# Shaping a nanobody against an AB hydrolase-1 domain-containing protein

The nanobody covers a patch of helices and loops on its target, an AB hydrolase-1 domain-containing protein. This surface mixes aromatic and aliphatic side chains with prolines, glycines and a few charged residues. All structures and effects on binding described here are computed, and none has been tested in an experiment.

Target sequence: MFALIHGSGDGGWAWHLVRRALRERGHEALAPDLPTDRDGATWDDCVDVFAAAAAGAEDLVVVGHSSGGFLVPLVAERLDASLQVFLTAMVPRPGESGIEWFADVGWERAVAELAAADGGLTGNPDPLIAFYHDVPPALAGEALARQRPTGGGLGEAAWPSHALPGIAARYVVATRDRFIPPAVQRRVASERLGITGPDEIDAGHCAALSRPEELADLLAGYVDRAEPGAGPGGSRATRAPAVPRRTPG

Starting nanobody: QVQLVESGGGLVQPGGSLRLSCAASGFTFDSDEISILGWFRQAPGQGLEAVAAIIRSNGSTYYADSVKGRFTISRDNSKNTLYLQMNSLRAEDTAVYYCAAKFFWVRNIWHRDHYWGQGTLVTVSS

Folding the sequences together gives this model.
């Protein structure tokens, strides 16, 4: 089972192509709308949506896109997930707010350097340039029409956990991302998750819309690879519990 | 302070036309900080629906399927005004119509990024 967390401005619709592609590969996925459009919504309000939607789910894989990365560890811990996946995502630290994240990771400098090299494409205020440059035009138009407002308050809240959970993590770098530069993604994966060889996808920021089949292959592969040791000799009694903290096993 | 004020709503017969206007103050519609200008509507008992949008930087327009070919979004930067021309109106177009500006908060996507007007009522009725 996959729990798919949308970023700011999006809703569960952002995942509709990936959900279809995962289903074609034998995997179910949940992608609810989060209350990120409501003033005063809390981290717990967002986690509660997944707790309700995923009640009774086993072997849960939590996938967060962009700002949804702040929710990945919280949802994964609450629901005792088997895997965290950060897709072009912000990885939080204890006490760090979403607003503080940009300064803490050196985002502004990285954007300025790439923008100087690419003529202002990176960080461009036009969402068709910054977010959707590799998305088919009709689909990008629908994504714009479905954008939801961003409510106030959530971004100022300190990230509420004392530590990242000891649940296995993967990071997927979008190599053509014009919002969160790939160098920032790689640095965050290495410094905050201990991941020095993250997976890559040849996509912009919205890979779920531009590369849904490739992304579904990657995600399904994480589940299928997690089971190779459980081949013909494996059984339900030998099913591994949640993966230990970031220590390779 | 950022403000948006809609006008031009009213009662109109099916098949009729209205032009909505949205005057902005506290910012200009051609500001580099704006990514999208648009119109939304909310019918009684319904959620908020995006009707039409214009990308500030290049002028590209987008429309909901329910209004394509009937509605036209446009702007006049010299008057700092956004327009929605509504033709061939139908009963299902009855709603409160809202003007909106989305700011591109690149480093602060966590902040409130939409500003709304108070709305103007459009009633399409015989």
């Amino acid at each position: 089972m996959f729990a798919l967390i949308h970023g700011s401005g999006d809703g569960g619709w952002a995942w509709h192509l990936v959900r279809r592609a995962l289903r074609e590969r034998g995997h179910e996925a949940l992608a609810p709308d989060l209350p990120t459009d409501r003033d005063g919504a809390t981290w717990d309000d967002c986690v509660d949506v997944f707790a309700a939607a995923a009640a009774g789910a086993e072997d849960l894989v939590v996938v967060g896109h962009s700002s949804g990365g702040f929710l990945v560890p919280l949802v994964a811990e609450r629901l005792d997930a088997s895997l965290q996946v950060f897709l072009t995502a912000m990885v939080p630290r204890p006490g760090e707010s979403g607003i503080e994240w940009f300064a803490d990771v050196g985002w502004e400098r990285a954007v300025a350097e790439l923008a100087a090299a690419d003529g202002g494409l990176t960080g461009n205020p036009d969402p068709l340039i910054a977010f959707y440059h590799d998305v088919p035009p009709a689909l990008a138009g629908e994504a714009l029409a479905r954008q939801r407002p961003t409510g106030g308050g959530l971004g100022e809240a300190a990230w509420p956990s004392h530590a990242l959970p000891g649940i296995a993590a993967r990071y997927v770098v979008a190599t053509r991302d014009r919002f969160i530069p790939p160098a920032v993604q790689r640095r965050v994966a290495s410094e905050r998750l201990g991941i020095t060889g993250p997976d890559e996808i040849d996509a912009g920021h919205c890979a779920a819309l531009s590369r849904p089949e490739e992304l579904a292959d990657l995600l399904a592969g994480y589940v299928d690879r997690a089971e190779p040791g459980a081949g013909p000799g494996g059984s339900r009694a030998t099913r591994a519990p949640a993966v230990p903290r970031r220590t390779p096993g | 302070q950022v403000q948006l004020v809609e006008s031009g709503g009213g009662l109109v017969q099916p098949g009729g036309s209205l032009r909505l206007s949205c005057a902005a103050s506290g910012f200009t519609f051609d500001s580099d900080e704006i990514s999208i200008l648009g119109w939304f509507r909310q019918a009684p008992g319904q959620g908020l629906e995006a009707v039409a949008a214009i990308i500030r930087s290049n002028g590209s327009t987008y429309y909901a399927d329910s209004v394509k070919g009937r509605f036209t979004i446009s702007r006049d930067n010299s008057k700092n005004t956004l327009y929605l021309q509504m033709n061939s109106l139908r009963a299902e177009d009855t709603a409160v119509y809202y003007c909106a500006a989305k700011f591109f908060w690149v480093r602060n996507i966590w902040h409130r990024d939409h500003y709304w007007g108070q709305g103007t009522l459009v009633t399409v009725s015989s």

Residues are numbered sequentially along each chain, without an antibody numbering scheme. Every change is in the binder, and each design is compared with its parent, the best design so far.

## CDR3 and the neighboring CDR2

The first design combines N58R in CDR2 with F104V in CDR3. The starting nanobody has no reliably modeled placement on the target, so neither original residue has known partners. By the model, N58R+F104V is about as likely to bind as the parent, and it is not kept. With a positive charge added and an aromatic ring removed, the placement remains uncertain.

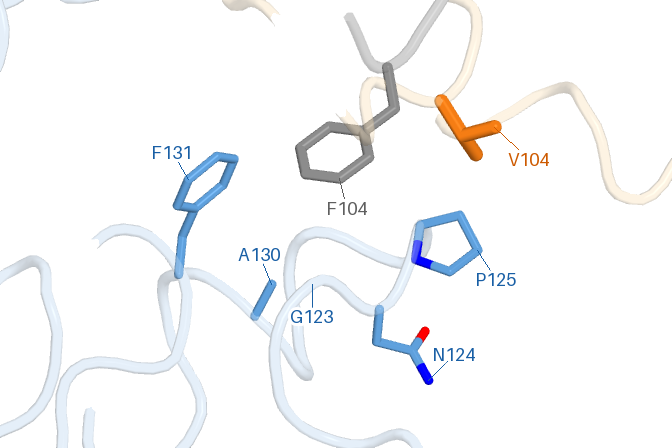
Binder change F104V, with the old side chain in gray, the new one in orange, and target residues including P125, A130 and F131 in blue. These views use one predicted model apiece and draw its polar contacts as dashes; the discussion ignores those that don't recur across predictions.

N108I+H114V swaps two polar CDR3 residues, also without assignable contacts, for branched hydrophobic ones. The model rates this design less likely to bind. Its position on the target is unresolved too, so contacts cannot explain the decline.

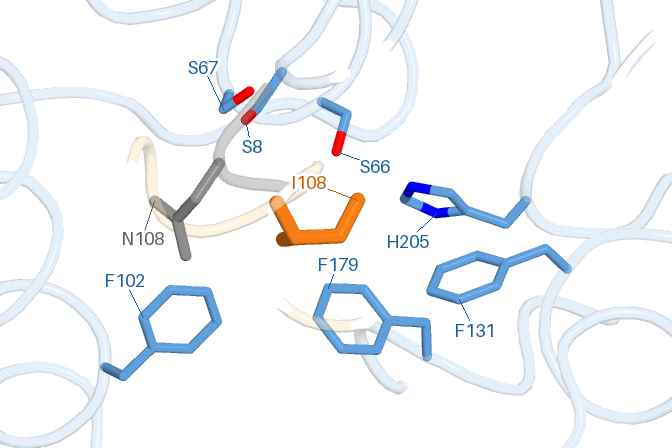
N108I, with the parent laid onto the new pose, near target S67, F102, F131 and F179.

Y62L+R112W replaces a CDR2 tyrosine and a CDR3 arginine whose partners are likewise unknown. Predicted binding becomes less likely. Without a dependable complex, neither the smaller leucine nor the bulky tryptophan can be singled out.

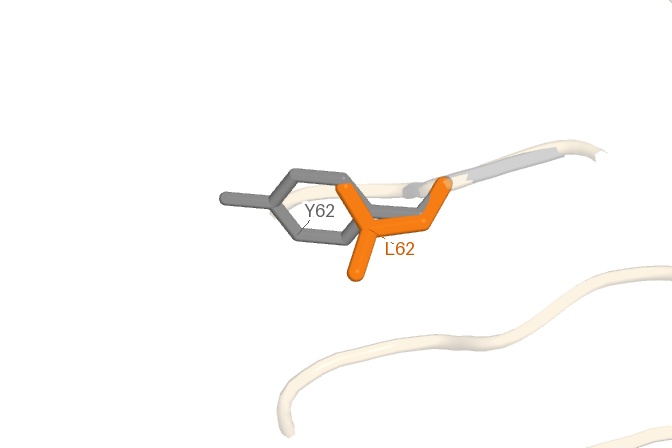
Y62L, with the parent laid onto the new pose and no target residue close enough to draw.

V106M+R112S lengthens one CDR3 side chain and shortens another, again with no known contacts to start from. The modeled chance of binding is about the same. No clear placement emerges, and the starting nanobody remains the parent.

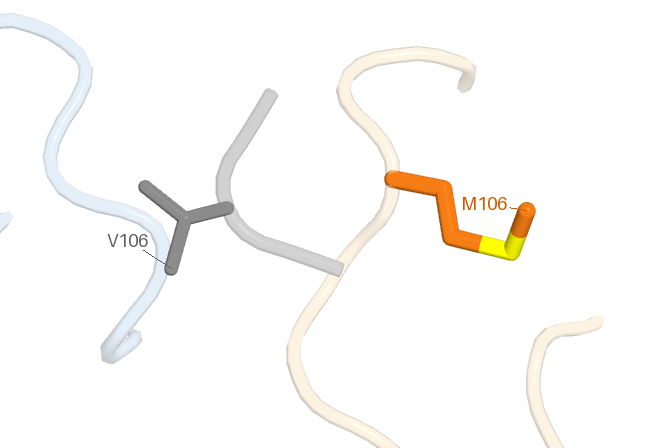
V106M, with the parent overlaid on the new pose and no target residue near enough to show.

W105N+H111D exchanges two CDR3 rings of undetermined contacts for small polar side chains. This design is far more likely to bind, by the model, and becomes the parent. The nanobody now has a defined placement, yet neither N105 nor D111 touches the target consistently. The benefit may be indirect: one or both changes could remove obstructing bulk or let the loop adopt a shape that fits.

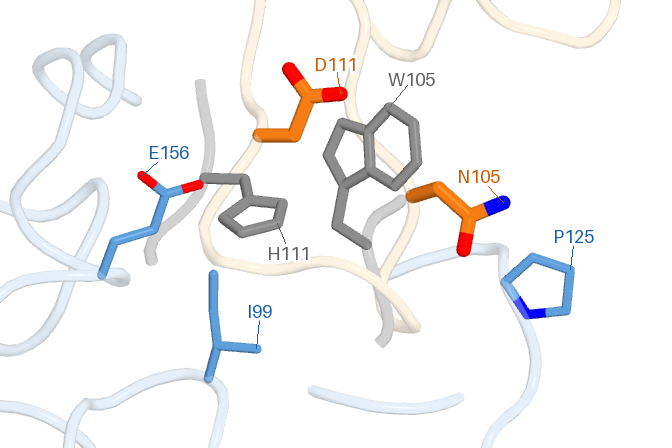
W105N+H111D, shown with target I99, P125 and E156.

## The target stretch from L144 to T150

In the new parent, binder K102 hydrogen-bonds to the backbone of target A145 and Q147. Binder R112 bonds to target Q147 and the S8 backbone, and lies against G9 and P149. K102Q+R112L removes both positive charges, and the model finds binding less likely.

Q102 only rests against target Q147, while L112 bonds through its backbone to target T150. Binder F104, I109 and D111 gain contacts with target Q147, S8 and T150, respectively. These apparently do not make up for the lost side-chain hydrogen bonds or charge.

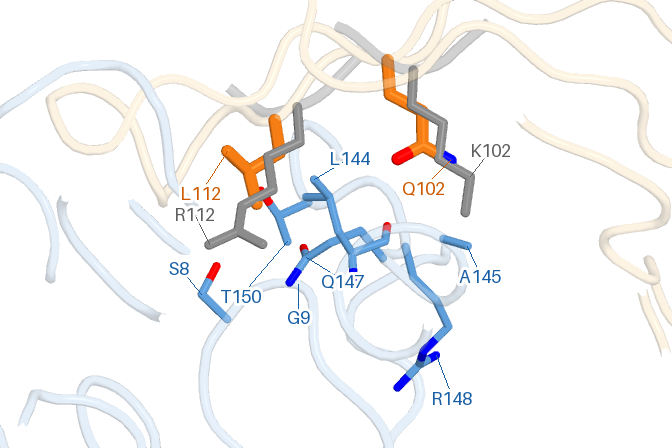
K102Q+R112L among target S8, G9, A145, Q147 and T150.

I36P+R112T alters the same arginine along with CDR1 residue I36, which sits against target L144. The design is far less likely to bind in the model. P36 still touches L144, and T112 trades the arginine's contacts for a hydrogen bond to the target T150 backbone. Proline restricts the main chain and may distort the end of CDR1, though its effect cannot be separated from the threonine's.

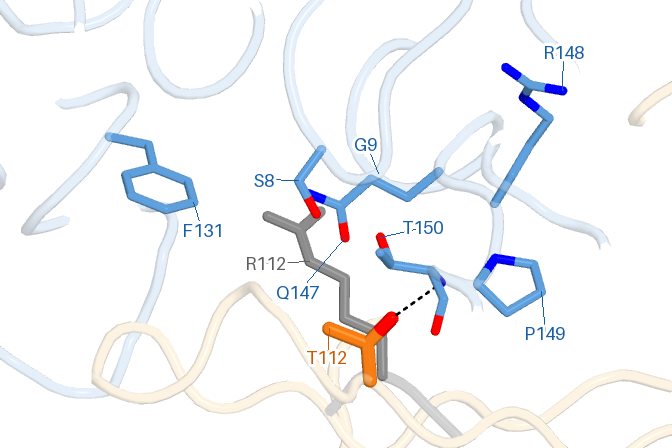
R112T, shown with target S8, G9, Q147, P149 and T150.

I36F+K102Y puts aromatic rings in place of the isoleucine touching target L144 and the lysine bonded to the A145 and Q147 backbone. The computed likelihood of binding falls. F36 meets target A145 instead, and Y102 lies along Q147, R148 and P149, bonding to the R148 backbone. Meanwhile, binder I55 loses target L128 and binder S57 loses its bond to D126. The larger rings may shift the nanobody enough to lift CDR2 away.

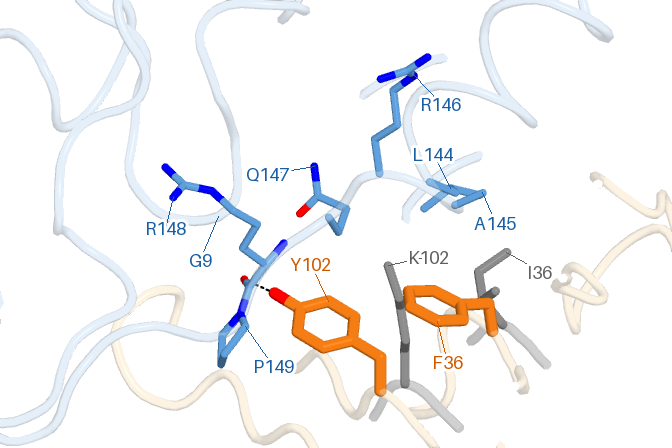
I36F+K102Y beside the target stretch from L144 to P149.

I36L+H114D reshapes the side chain on target L144 and replaces a histidine lying against target Q147, R148 and P149. By the model, binding is far more likely, and both changes are carried forward.

L36 reaches both L144 and A145, while D114 touches only P149. Binder F104 now settles against target L144 and Q147, and the D111 backbone bonds to target T150. Leucine branches farther from the main chain than isoleucine and may fit this helix better, while the smaller aspartate may let CDR3 sit closer. Either or both could account for the gain.

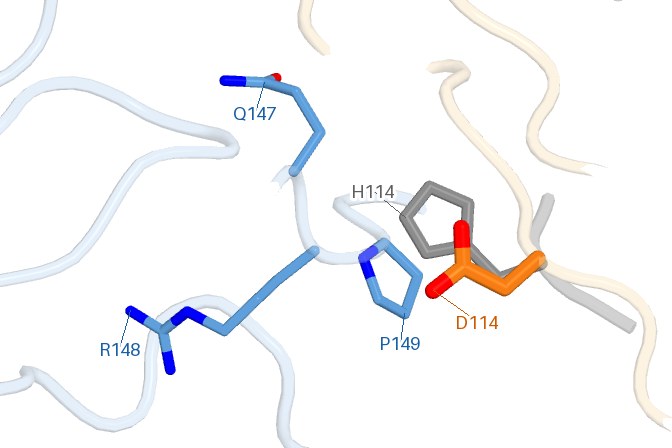
H114D next to target Q147, R148 and P149.

In this parent, R112 hydrogen-bonds to target Q147 and holds T150 through its backbone, and D114 rests on target P149. R112N+D114V leaves the predicted chance of binding essentially level, so the parent stays. N112 keeps a backbone link to T150, and V114 still meets P149. Binder A50 and W110 pick up target A145 and M90, respectively. Neither original charge seems essential, at least when both go together.

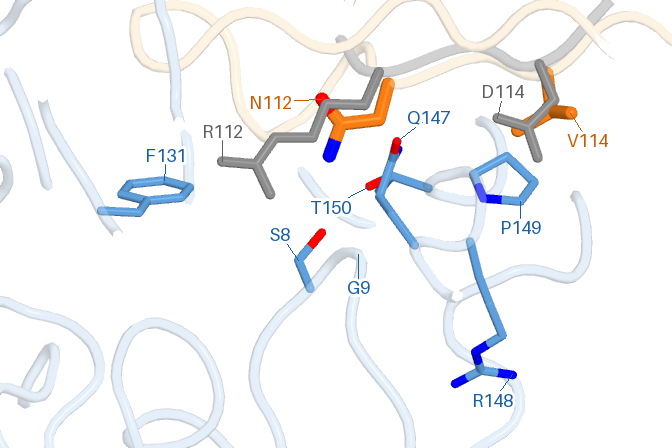
R112N+D114V, shown with target Q147, R148, P149 and T150.

## The CDR1 and CDR2 flank

L36M+Y62D changes the leucine on target L144 and A145 and the tyrosine against target E142. The model judges this pair far less likely to bind. M36 keeps the leucine's partners, but D62 makes no lasting contact. Binder F104 loses target L144, and D111 and R112 lose backbone bonds to target T150, although CDR3 gains contacts with target G9, G123 and L154. Replacing a broad ring with a negative charge near a glutamate is a plausible cause, and the flexible methionine may also contribute.

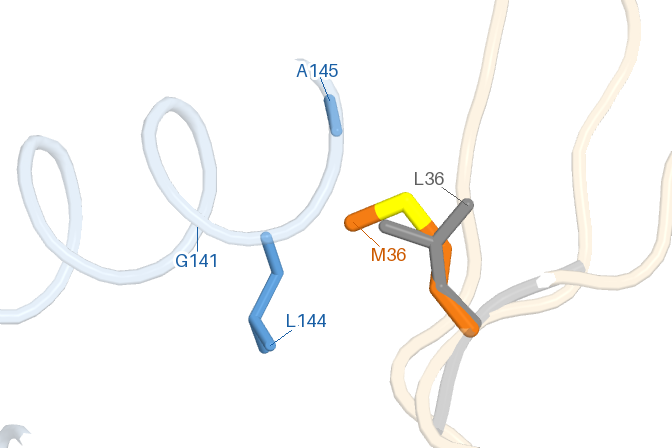
L36M facing target G141, L144 and A145.

S57Y+R112N replaces the serine bonded to target D126 and the arginine bonded to target Q147 and T150. Modeled binding is about as likely as before, and the changes are not kept. Y57 spreads over target P125, D126 and P127 and bonds to the P125 backbone. N112 leans on T150 and preserves the backbone bonds there. The added packing may simply balance the lost bonds to D126 and Q147.

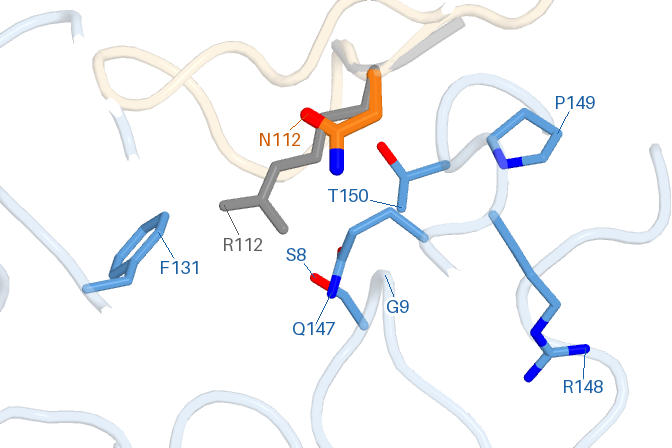
R112N, shown with target S8, F131, Q147 and T150.

## CDR3 in the pocket beside target T150

Binder W110 is surrounded by target S8, W43, S67, G98, I99 and G155. Its ring bonds to the G98 backbone, and its own backbone bonds to target T150. W110F+R112Q changes it together with the arginine that holds Q147 and T150. The model sees no real difference in the likelihood of binding, so the parent stands.

F110 loses the G98 bond but keeps the same neighbors and adds target M90. Both new residues retain backbone bonds to T150, which Q112 also rests against. Filling the pocket with a ring appears to matter more than the tryptophan's side-chain hydrogen bond.

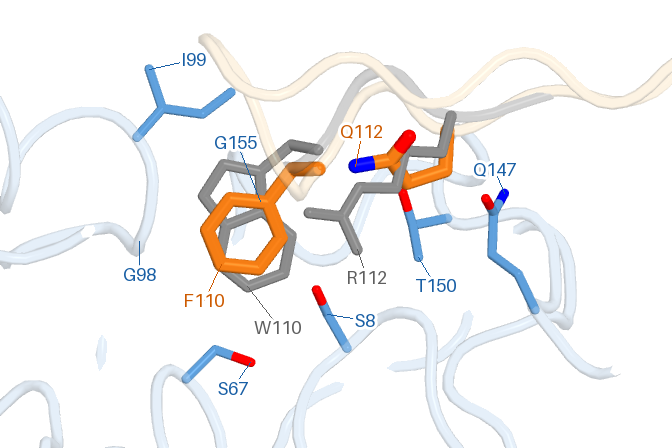
W110F+R112Q among target S8, S67, G98, I99 and T150.

I109P+D114V alters the aspartate on target P149 and an isoleucine that nestles against target F102 and F179 while its backbone bonds to T150. Binding becomes far less likely, by the model. Both new side chains keep their packing partners, but binder positions 109, 111 and 112 all lose backbone bonds to T150, and F104 leaves target L144. Proline is the likelier cause, since it has no amide hydrogen to donate and D114V is tolerated alongside R112N.

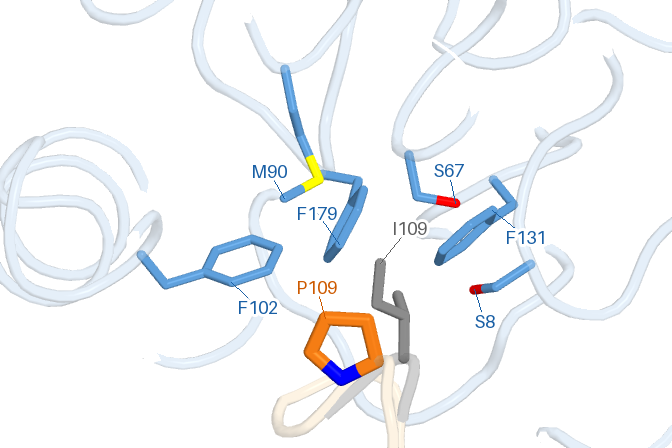
I109P near target M90, F102, F131 and F179.

R112H+D114M again replaces the arginine bonded to target Q147 and T150 and the aspartate on P149. This design is predicted to be less likely to bind. M114 stays on P149, while H112 lies along target Q147 to P149 and bonds to the R148 backbone, giving up T150. Binder D111 also loses T150, and F104 loses L144. New contacts form with target G123, L154 and the L144 backbone, but they seem not to compensate for the loosened hold on T150.

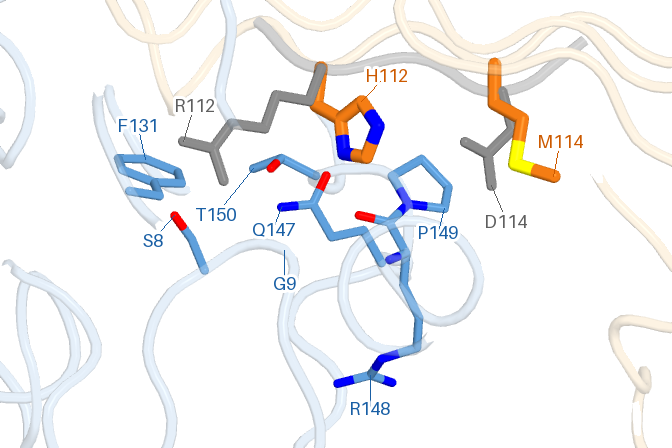
R112H+D114M beside target Q147, R148, P149 and T150.

## The interface as a whole

The best design of the series carries I36L+W105N+H111D+H114D. By the model, it is far more likely to bind than the start, and its interface is predicted with confidence.

Final nanobody: QVQLVESGGGLVQPGGSLRLSCAASGFTFDSDEISLLGWFRQAPGQGLEAVAAIIRSNGSTYYADSVKGRFTISRDNSKNTLYLQMNSLRAEDTAVYYCAAKFFNVRNIWDRDDYWGQGTLVTVSS

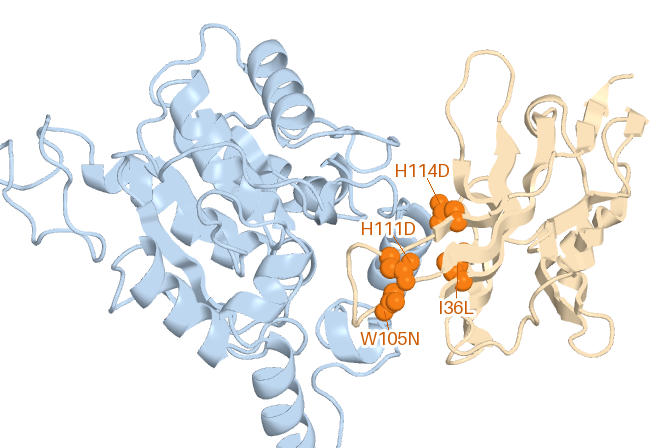
The final complex, with the target in pale blue, the binder in pale orange, and side chains that differ from the start as orange spheres.

The predictions favor a CDR3 whose backbone, from position 109 to 112, hydrogen-bonds to target T150. Along it, hydrophobic I109 meets target F102 and F179, and tryptophan or phenylalanine at 110 fills the pocket by target W43 and I99. Arginine, asparagine and glutamine all suit binder position 112. Small polar residues are favored as a pair at 105 and 111, as is a compact side chain at 114.

Around this core, the favored design sets L36 against target L144 and A145, F104 and V106 against target P127 and F131, and K102 against the target Q147 backbone. Binder R107, which is never varied, forms a salt bridge with target E108. CDR2 residues I55, S57 and Y62 meet target L128, D126 and E142, respectively.

Because the changes come in pairs, the cautions are inferences. The predictions argue against proline at binder position 36 or 109, aromatic rings at 36 and 102 together, and giving up K102 or Y62. They also disfavor designs that loosen the backbone bonds to target T150 and pull F104 off target L144, even when new contacts appear elsewhere.